# Antibody recognition of a YbgC/YbaW thioester hydrolase

The target is a YbgC/YbaW family acyl-CoA thioester hydrolase from Pseudomonadota.

Target sequence: MARKFRTSLDIRWGDLDAFNHVSNVAYLRYIEECRAQWMDSVPSHWQGPETGPVVANININYRQAIVWPARIEVSLKPLSPGRSSIKLEHEIRALDAEGRVGELYADATSTLVWIDKKSGESVPLPVSIRELAAAED

Starting antibody Fv, numbered sequentially along each chain: VH: QVQLVQSGAEVKKPGASVKVSCKASGYTFTSYYMHWVRQAPGQGLEWMGYIFLVINATKYNEKFKGKATMTSDTSASTAYMELSSLRSDDTAVYYCARFDPDDETMDYWGQGTTVTVSS VL: DIVMTQSPSTLSASVGDRVTITCKASQSVYNFLAWYQQKPGKAPKLLISDAKTLQSGVPSRFSGSGSGTEFTLTISSLQPDDFATYFCQQTQDYPFTFGQGTKLEIK

Folding the sequences together gives this model.
Amino acid sequence: MARKFRTSLDIRWGDLDAFNHVSNVAYLRYIEECRAQWMDSVPSHWQGPETGPVVANININYRQAIVWPARIEVSLKPLSPGRSSIKLEHEIRALDAEGRVGELYADATSTLVWIDKKSGESVPLPVSIRELAAAED
Amino acid sequence: QVQLVQSGAEVKKPGASVKVSCKASGYTFTSYYMHWVRQAPGQGLEWMGYIFLVINATKYNEKFKGKATMTSDTSASTAYMELSSLRSDDTAVYYCARFDPDDETMDYWGQGTTVTVSS
Amino acid sequence: DIVMTQSPSTLSASVGDRVTITCKASQSVYNFLAWYQQKPGKAPKLLISDAKTLQSGVPSRFSGSGSGTEFTLTISSLQPDDFATYFCQQTQDYPFTFGQGTKLEIK
Repeated sequence: MARKFRTSLDIRWGDLDAFNHVSNVAYLRYIEECRAQWMDSVPSHWQGPETGPVVANININYRQAIVWPARIEVSLKPLSPGRSSIKLEHEIRALDAEGRVGELYADATSTLVWIDKKSGESVPLPVSIRELAAAED
Repeated sequence: QVQLVQSGAEVKKPGASVKVSCKASGYTFTSYYMHWVRQAPGQGLEWMGYIFLVINATKYNEKFKGKATMTSDTSASTAYMELSSLRSDDTAVYYCARFDPDDETMDYWGQGTTVTVSS
Repeated sequence: DIVMTQSPSTLSASVGDRVTITCKASQSVYNFLAWYQQKPGKAPKLLISDAKTLQSGVPSRFSGSGSGTEFTLTISSLQPDDFATYFCQQTQDYPFTFGQGTKLEIK
């Protein structure tokens, strides 16, 4: 139903932990990058001087380790938005040399809440974000 | 399992203050709102405001600004609401309720704290 | 403030009846409406979110409908356990007001 947004990334040597695997924290950075690109994909900005999103929660499942070198696809699918919040589903998958998407490395959900930056009170989603979440394939 | 346990009933004289506590367990306290709702005897529910624990920000129903003060102690997973300058019409049951940012509804409620203000 | 008006204020019905409780908003709240059940001496319990979404553990005889300014809570076949007071609440705009309540009494 909702449009899935995708981006690709190369794993950096510096992303590795002491076990020669991509660190758990780096997965969250890949998700953040994909989310930022998704929000920035419309003409109007997803935040302004007065309002912006905060992350209320992230739940992530680490399915398989990622080893260097690798190329990955990070994807995001928005779920039904609320008044001030939006829930997002995320996947991190292998990406081969021909651009084919492969095995699942991680899946996650996250919730964003838009707030007034001065007061901290929750505010309605920007129209641009609501429209982006309503987009269908 | 999600649980909200409130402090016990209070009997106060006019002019005093009271601080109601709401101890949360079974979930990540700092990822949710905590809302406060009052119910005067024989009456309906009245939204008082919230504390958004992600950023520790408050929003009050204008009716209760200056009357209610909402705070938290994140190390104890406890929300508080203090009522000042109590009057007889502050007599009510006061509920805390977890407000889920995903669904934006009050999905779990405390058992309520009865505050009685009498001379 | 958005005023939420419930009707009826009190409803008497028999076990097995289909009952309908309405909630009218003074301005559009879109689908940002919840229904709660409260039994005497107990905290309210969430039944329905987003006007129509049944909460986990709530019996399927409960359903919600409507959008904008008019909403209904329906109990398709009333059971003894459904004797309670029902409240709607909007979360479109501050303050997040409740309806005045509908007391459902079983004959």

All structures and binding effects described here are computed, not measured.

## 1. Heavy-chain P101E / light-chain Y94W

Heavy-chain P101, in CDR-H3, rests on target A56, and its backbone hydrogen-bonds to target S85. Light-chain Y94, in CDR-L3, hydrogen-bonds to the side chain and backbone of target S122.

The variant is a far poorer predicted binder than the start, which remains the working design. No reliable pose emerges. Losing proline's rigidity or tyrosine's hydroxyl could be responsible, but the two effects cannot be separated.

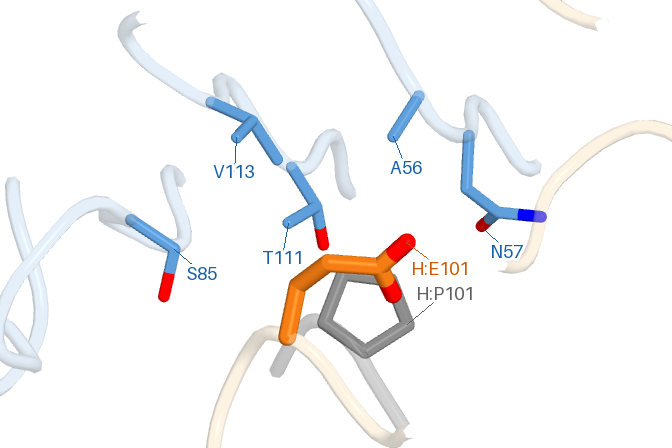
Heavy-chain P101E, with the old side chain gray, the new one orange, and target A56, N57, S85, T111 and V113 blue. In every panel, a dashed line is a polar contact in that particular model; some don't hold up in repeat predictions, and the text doesn't count them.

## 2. Heavy-chain Y50W/E104R

Heavy-chain Y50, in CDR-H2, hydrogen-bonds to the backbone of target S122. Heavy-chain E104, in CDR-H3, lies against target R83 and forms hydrogen bonds along R83, S84 and S85.

Together the substitutions are predicted to diminish binding sharply, leaving the antibody's placement uncertain. Arginine cannot accept hydrogen bonds as a carboxylate does and may repel target R83, while tryptophan may be too bulky.

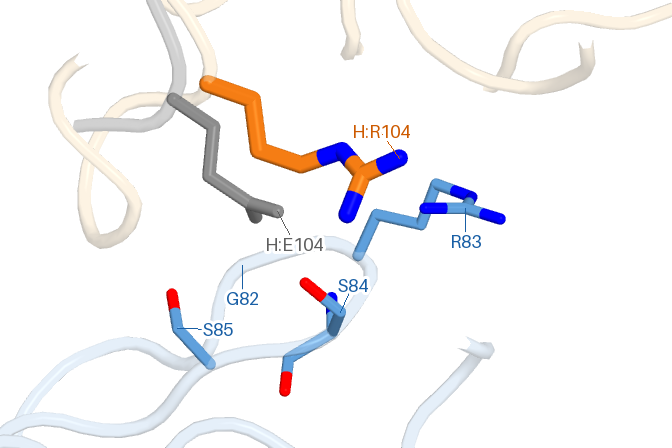
Heavy-chain E104R, overlaid on the working design's pose, with target G82 to S85.

## 3. Heavy-chain A57V

Heavy-chain A57, in CDR-H2, sits against target G120.

Valine alone makes a much poorer predicted binder, with no dependable binding geometry. Contact with glycine means close approach to the main chain, so there is probably too little room for a side chain that branches at its first carbon.

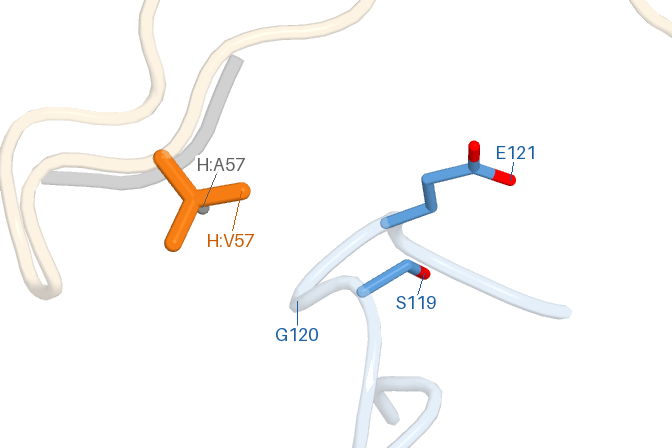
Heavy-chain A57V beside target S119, G120 and E121.

## 4. Heavy-chain V54F / light-chain Q92Y

Heavy-chain V54, in CDR-H2, touches target A56. Light-chain Q92, in CDR-L3, hydrogen-bonds through its backbone to target R83.

This pair is predicted to diminish binding greatly, and the complex cannot be modelled with confidence. Either aromatic ring might crowd a site that accommodates a smaller residue.

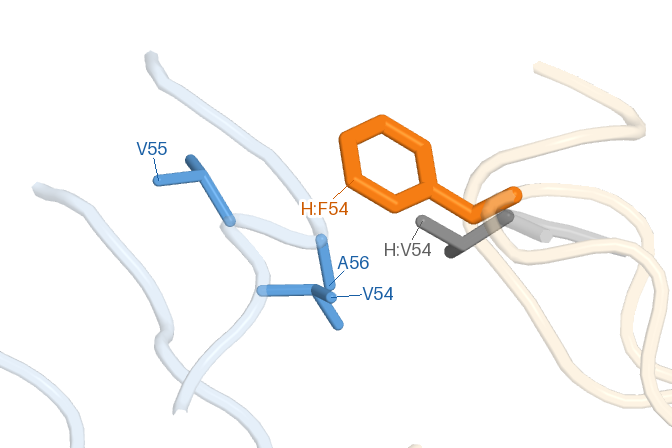
Heavy-chain V54F, superposed on the working design's pose, with target V54, V55 and A56.

## 5. Heavy-chain E104D / light-chain F32Y

Heavy-chain E104 hydrogen-bonds along target R83 to S85, while light-chain F32, in CDR-L1, covers target G82 and R83.

Although both substitutions are conservative, the result is a far poorer predicted binder without a settled pose. Aspartate keeps the charge but may fall short of the target backbone, and tyrosine's hydroxyl may fit badly against the loop. The working design is still the start.

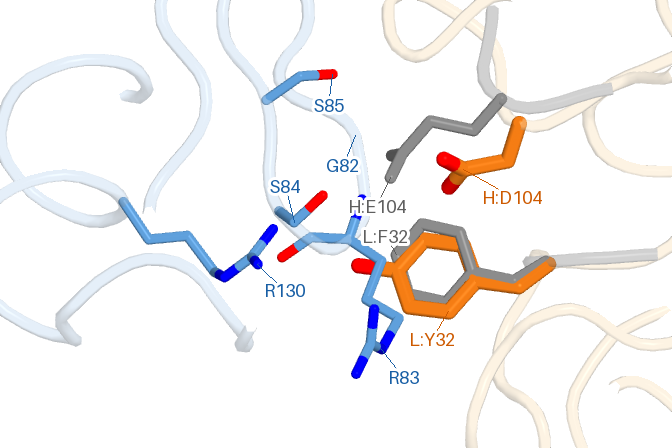
Heavy-chain E104D / light-chain F32Y, overlaid on the working design's pose, with target G82 to S85 and R130.

## 6. Heavy-chain Y33F

Heavy-chain Y33, in CDR-H1, hydrogen-bonds to target S122. Phenylalanine retains the ring without the hydroxyl.

The substitution is predicted to boost binding, and this variant becomes the working design. The ring now rests against target S122. Elsewhere, heavy-chain P101 gains contact with target T111, and heavy-chain E104 loses its hydrogen bond to target S85. A hydroxyl must shed water to enter an interface, and this one's hydrogen bond may not have repaid that cost.

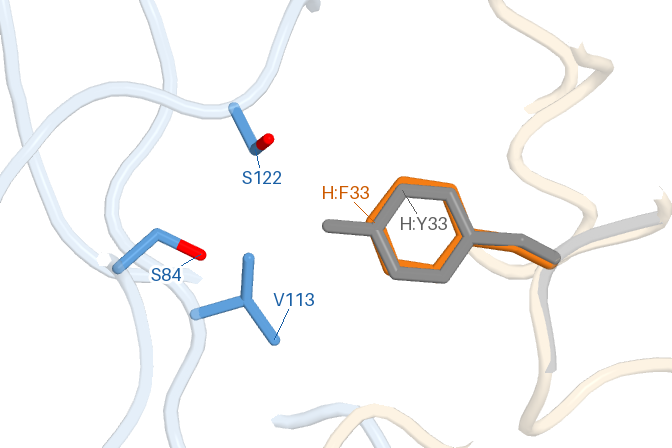
Heavy-chain Y33F with target S84, V113 and S122.

## 7. Heavy-chain A57S / light-chain F32W

Heavy-chain A57 contacts target G120, and light-chain F32 lies over target G82 and R83.

The variant is a better predicted binder, so both substitutions join the working design. Serine keeps the contact with target G120 and adds a hydrogen bond to its backbone, while tryptophan covers the same residues as phenylalanine. Small and unbranched, serine plausibly fits where valine does not, though the gain cannot be assigned to either substitution alone.

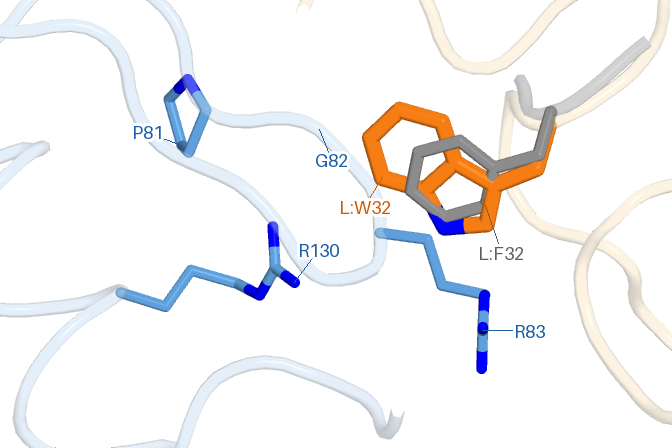
Light-chain F32W with target P81, G82, R83 and R130.

## 8. Light-chain Y94D

In the working design, light-chain Y94 hydrogen-bonds to target R83 and S122 and leans on target E121.

Aspartate is predicted to diminish binding severely and is not retained. It makes no consistent contact with the target. Heavy-chain D102 also loses its salt bridge to target K87, and heavy-chain E104 no longer packs against target S84. Aspartate is probably too short to reach tyrosine's partners, and its charge may be unwelcome near target E121.

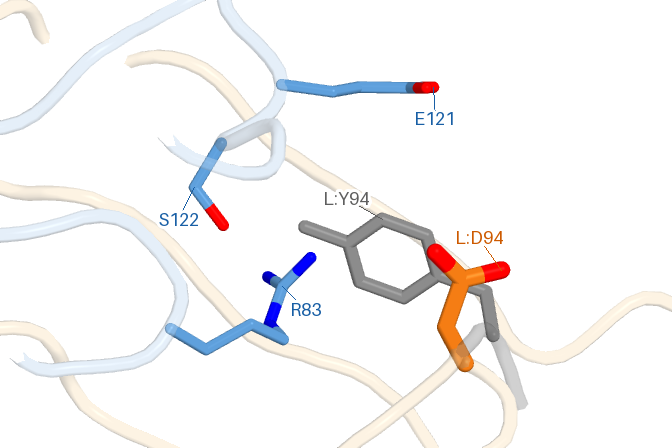
Light-chain Y94D with target R83, E121 and S122.

## 9. Heavy-chain I55M / light-chain W32S

Heavy-chain I55, in CDR-H2, nestles against target I115 and G120. Light-chain W32 covers target G82 and R83.

A much poorer predicted binder results, and the working design stands. Methionine keeps target I115 but trades G120 for target V54, while serine only grazes target R83. Some contacts appear elsewhere, but others vanish, including the salt bridge from heavy-chain D102 to target K87. Removing the aromatic cover from the target loop is a likely cause, although methionine may contribute.

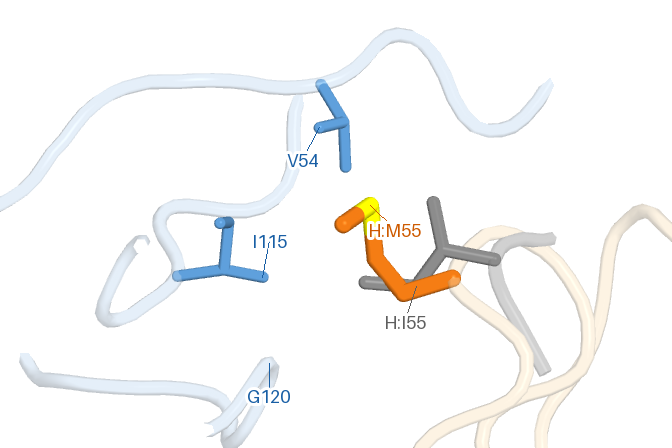
Heavy-chain I55M with target V54, I115 and G120.

## 10. Heavy-chain Y50F / light-chain W32Y

Heavy-chain Y50 hydrogen-bonds to the backbone of target S122, and light-chain W32 rests on target G82 and R83.

The combination is predicted to diminish binding steeply and yields no trustworthy pose. Phenylalanine lacks the hydroxyl for the bond to target S122. However, tyrosine at light-chain position 32 also occurs in variant 5, so either substitution could be at fault.

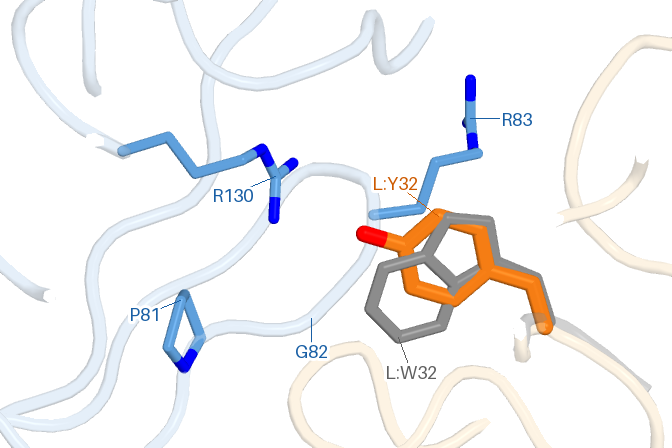
Light-chain W32Y, superposed on the working design's pose, with target P81, G82, R83 and R130.

## 11. Light-chain Y94R

Light-chain Y94 spans two target loops, contacting R83 in one and E121 and S122 in the other.

With arginine here, the antibody is a far poorer predicted binder. It adopts a different pose, in which light-chain R94 forms a salt bridge with target E131. Since both charges fare badly at this position, the original arrangement probably depends on tyrosine's shape and the placement of its hydroxyl.

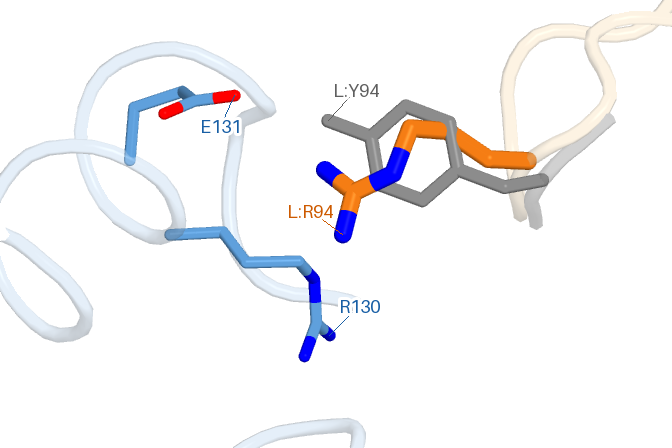
Light-chain Y94R with target R130 and E131, the working design overlaid on the variant's pose.

## 12. Heavy-chain Y50H/E104Y

Both original residues hydrogen-bond to the target backbone, heavy-chain Y50 at S122 and heavy-chain E104 at R83 and S84.

Replacing them is predicted to diminish binding markedly, and no well-defined complex emerges. Histidine has less reach than tyrosine, and a phenol is a poor substitute for a carboxylate facing backbone amides. Either mismatch could explain the loss.

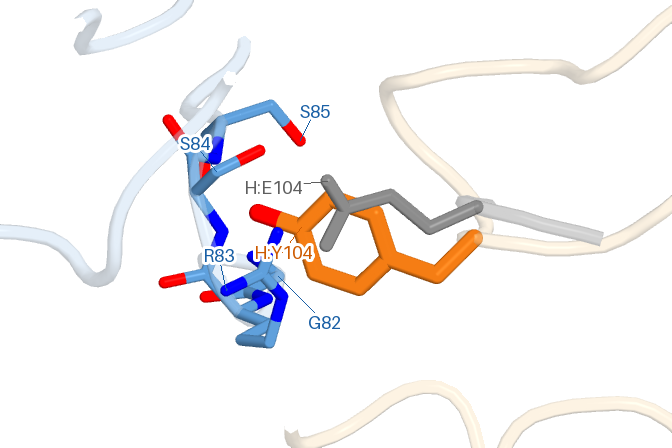
Heavy-chain E104Y, overlaid on the working design's pose, with target G82 to S85.

## 13. Heavy-chain F33P/Y50F

Heavy-chain F33 and Y50 meet at target S122, the first through packing and the second through a hydrogen bond.

This variant is a far poorer predicted binder, with an uncertain pose, and neither substitution is kept. Proline removes the aromatic surface and may distort the backbone, while Y50F again deletes a hydroxyl. Both contacts with target S122 are probably compromised.

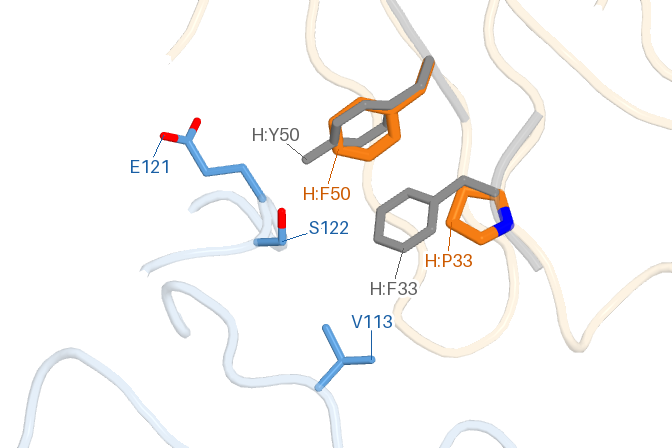
Heavy-chain F33P/Y50F, superposed on the working design's pose, with target V113, E121 and S122.

## 14. Light-chain W32F/T91R

Light-chain W32 covers target G82 and R83, and phenylalanine restores the starting residue. Light-chain T91, in CDR-L3, hydrogen-bonds through its backbone to target R83.

The pair is predicted to boost binding and enters the working design. Both positions keep their contacts, and the differences appear in CDR-H3. Heavy-chain D102 gains a hydrogen bond to target N57. Heavy-chain E104 gains contact with target G82 and a bond to the S85 backbone, but loses its packing and side-chain bond with S84. Heavy-chain P101 loses contact with target T111. An indirect adjustment of the loop is possible, but the contacts do not clearly explain the gain or which substitution supplies it.

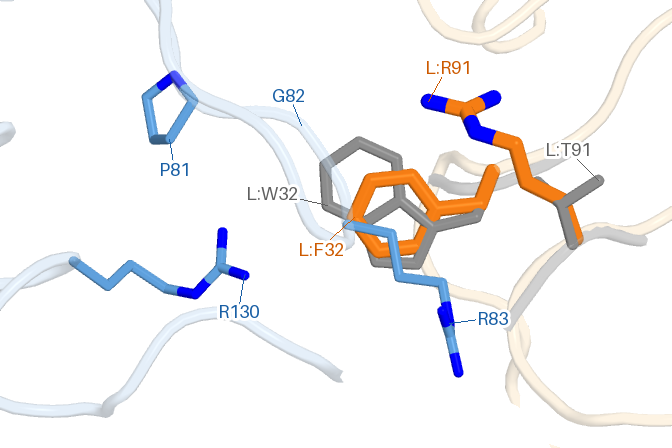
Light-chain W32F/T91R with target P81, G82, R83 and R130.

## The resulting design and what the target favors

Variant 14 is the best overall and a far better predicted binder than the start. It carries heavy-chain Y33F/A57S and light-chain T91R, and its interface is modelled with confidence.

Final sequence: VH: QVQLVQSGAEVKKPGASVKVSCKASGYTFTSYFMHWVRQAPGQGLEWMGYIFLVINSTKYNEKFKGKATMTSDTSASTAYMELSSLRSDDTAVYYCARFDPDDETMDYWGQGTTVTVSS VL: DIVMTQSPSTLSASVGDRVTITCKASQSVYNFLAWYQQKPGKAPKLLISDAKTLQSGVPSRFSGSGSGTEFTLTISSLQPDDFATYFCQQRQDYPFTFGQGTKLEIK

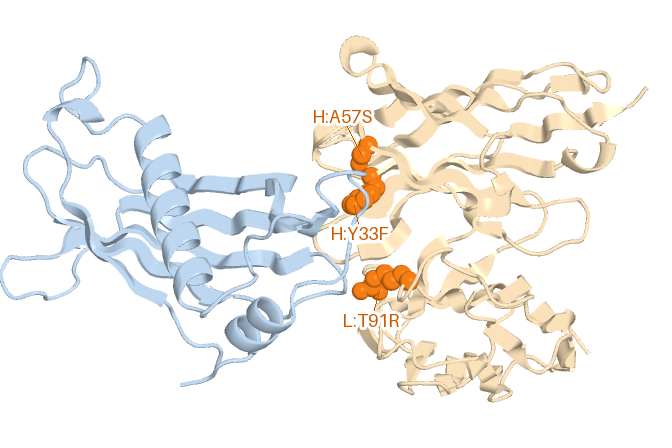
The final complex, with the target pale blue, the antibody pale orange, and side chains that differ from the start as orange spheres.

The predictions favor a binder that holds two target loops and covers the neighboring strands. Around target G82 to S85, they favor glutamate at heavy-chain 104 for hydrogen bonds to the backbone, and phenylalanine or tryptophan at light-chain 32 for packing. The backbones of light-chain R91 and Q92 also engage target R83.

Around target G120 to S122, they favor phenylalanine at heavy-chain 33, a small unbranched residue such as serine at heavy-chain 57, and hydrogen-bonding tyrosines at heavy-chain 50 and light-chain 94. Heavy-chain K59, never varied, pairs with target E121.

On the strands, nonpolar heavy-chain F52, V54, I55 and P101 cover target V54, A56, V113 and I115, with heavy-chain S31 and D102 adding hydrogen bonds.

The clearest things to avoid are branching at heavy-chain 57 and charge at light-chain 94, each tested alone. Paired substitutions also argue, less decisively, against replacing heavy-chain Y50 or E104, enlarging heavy-chain V54, or placing serine or tyrosine at light-chain 32.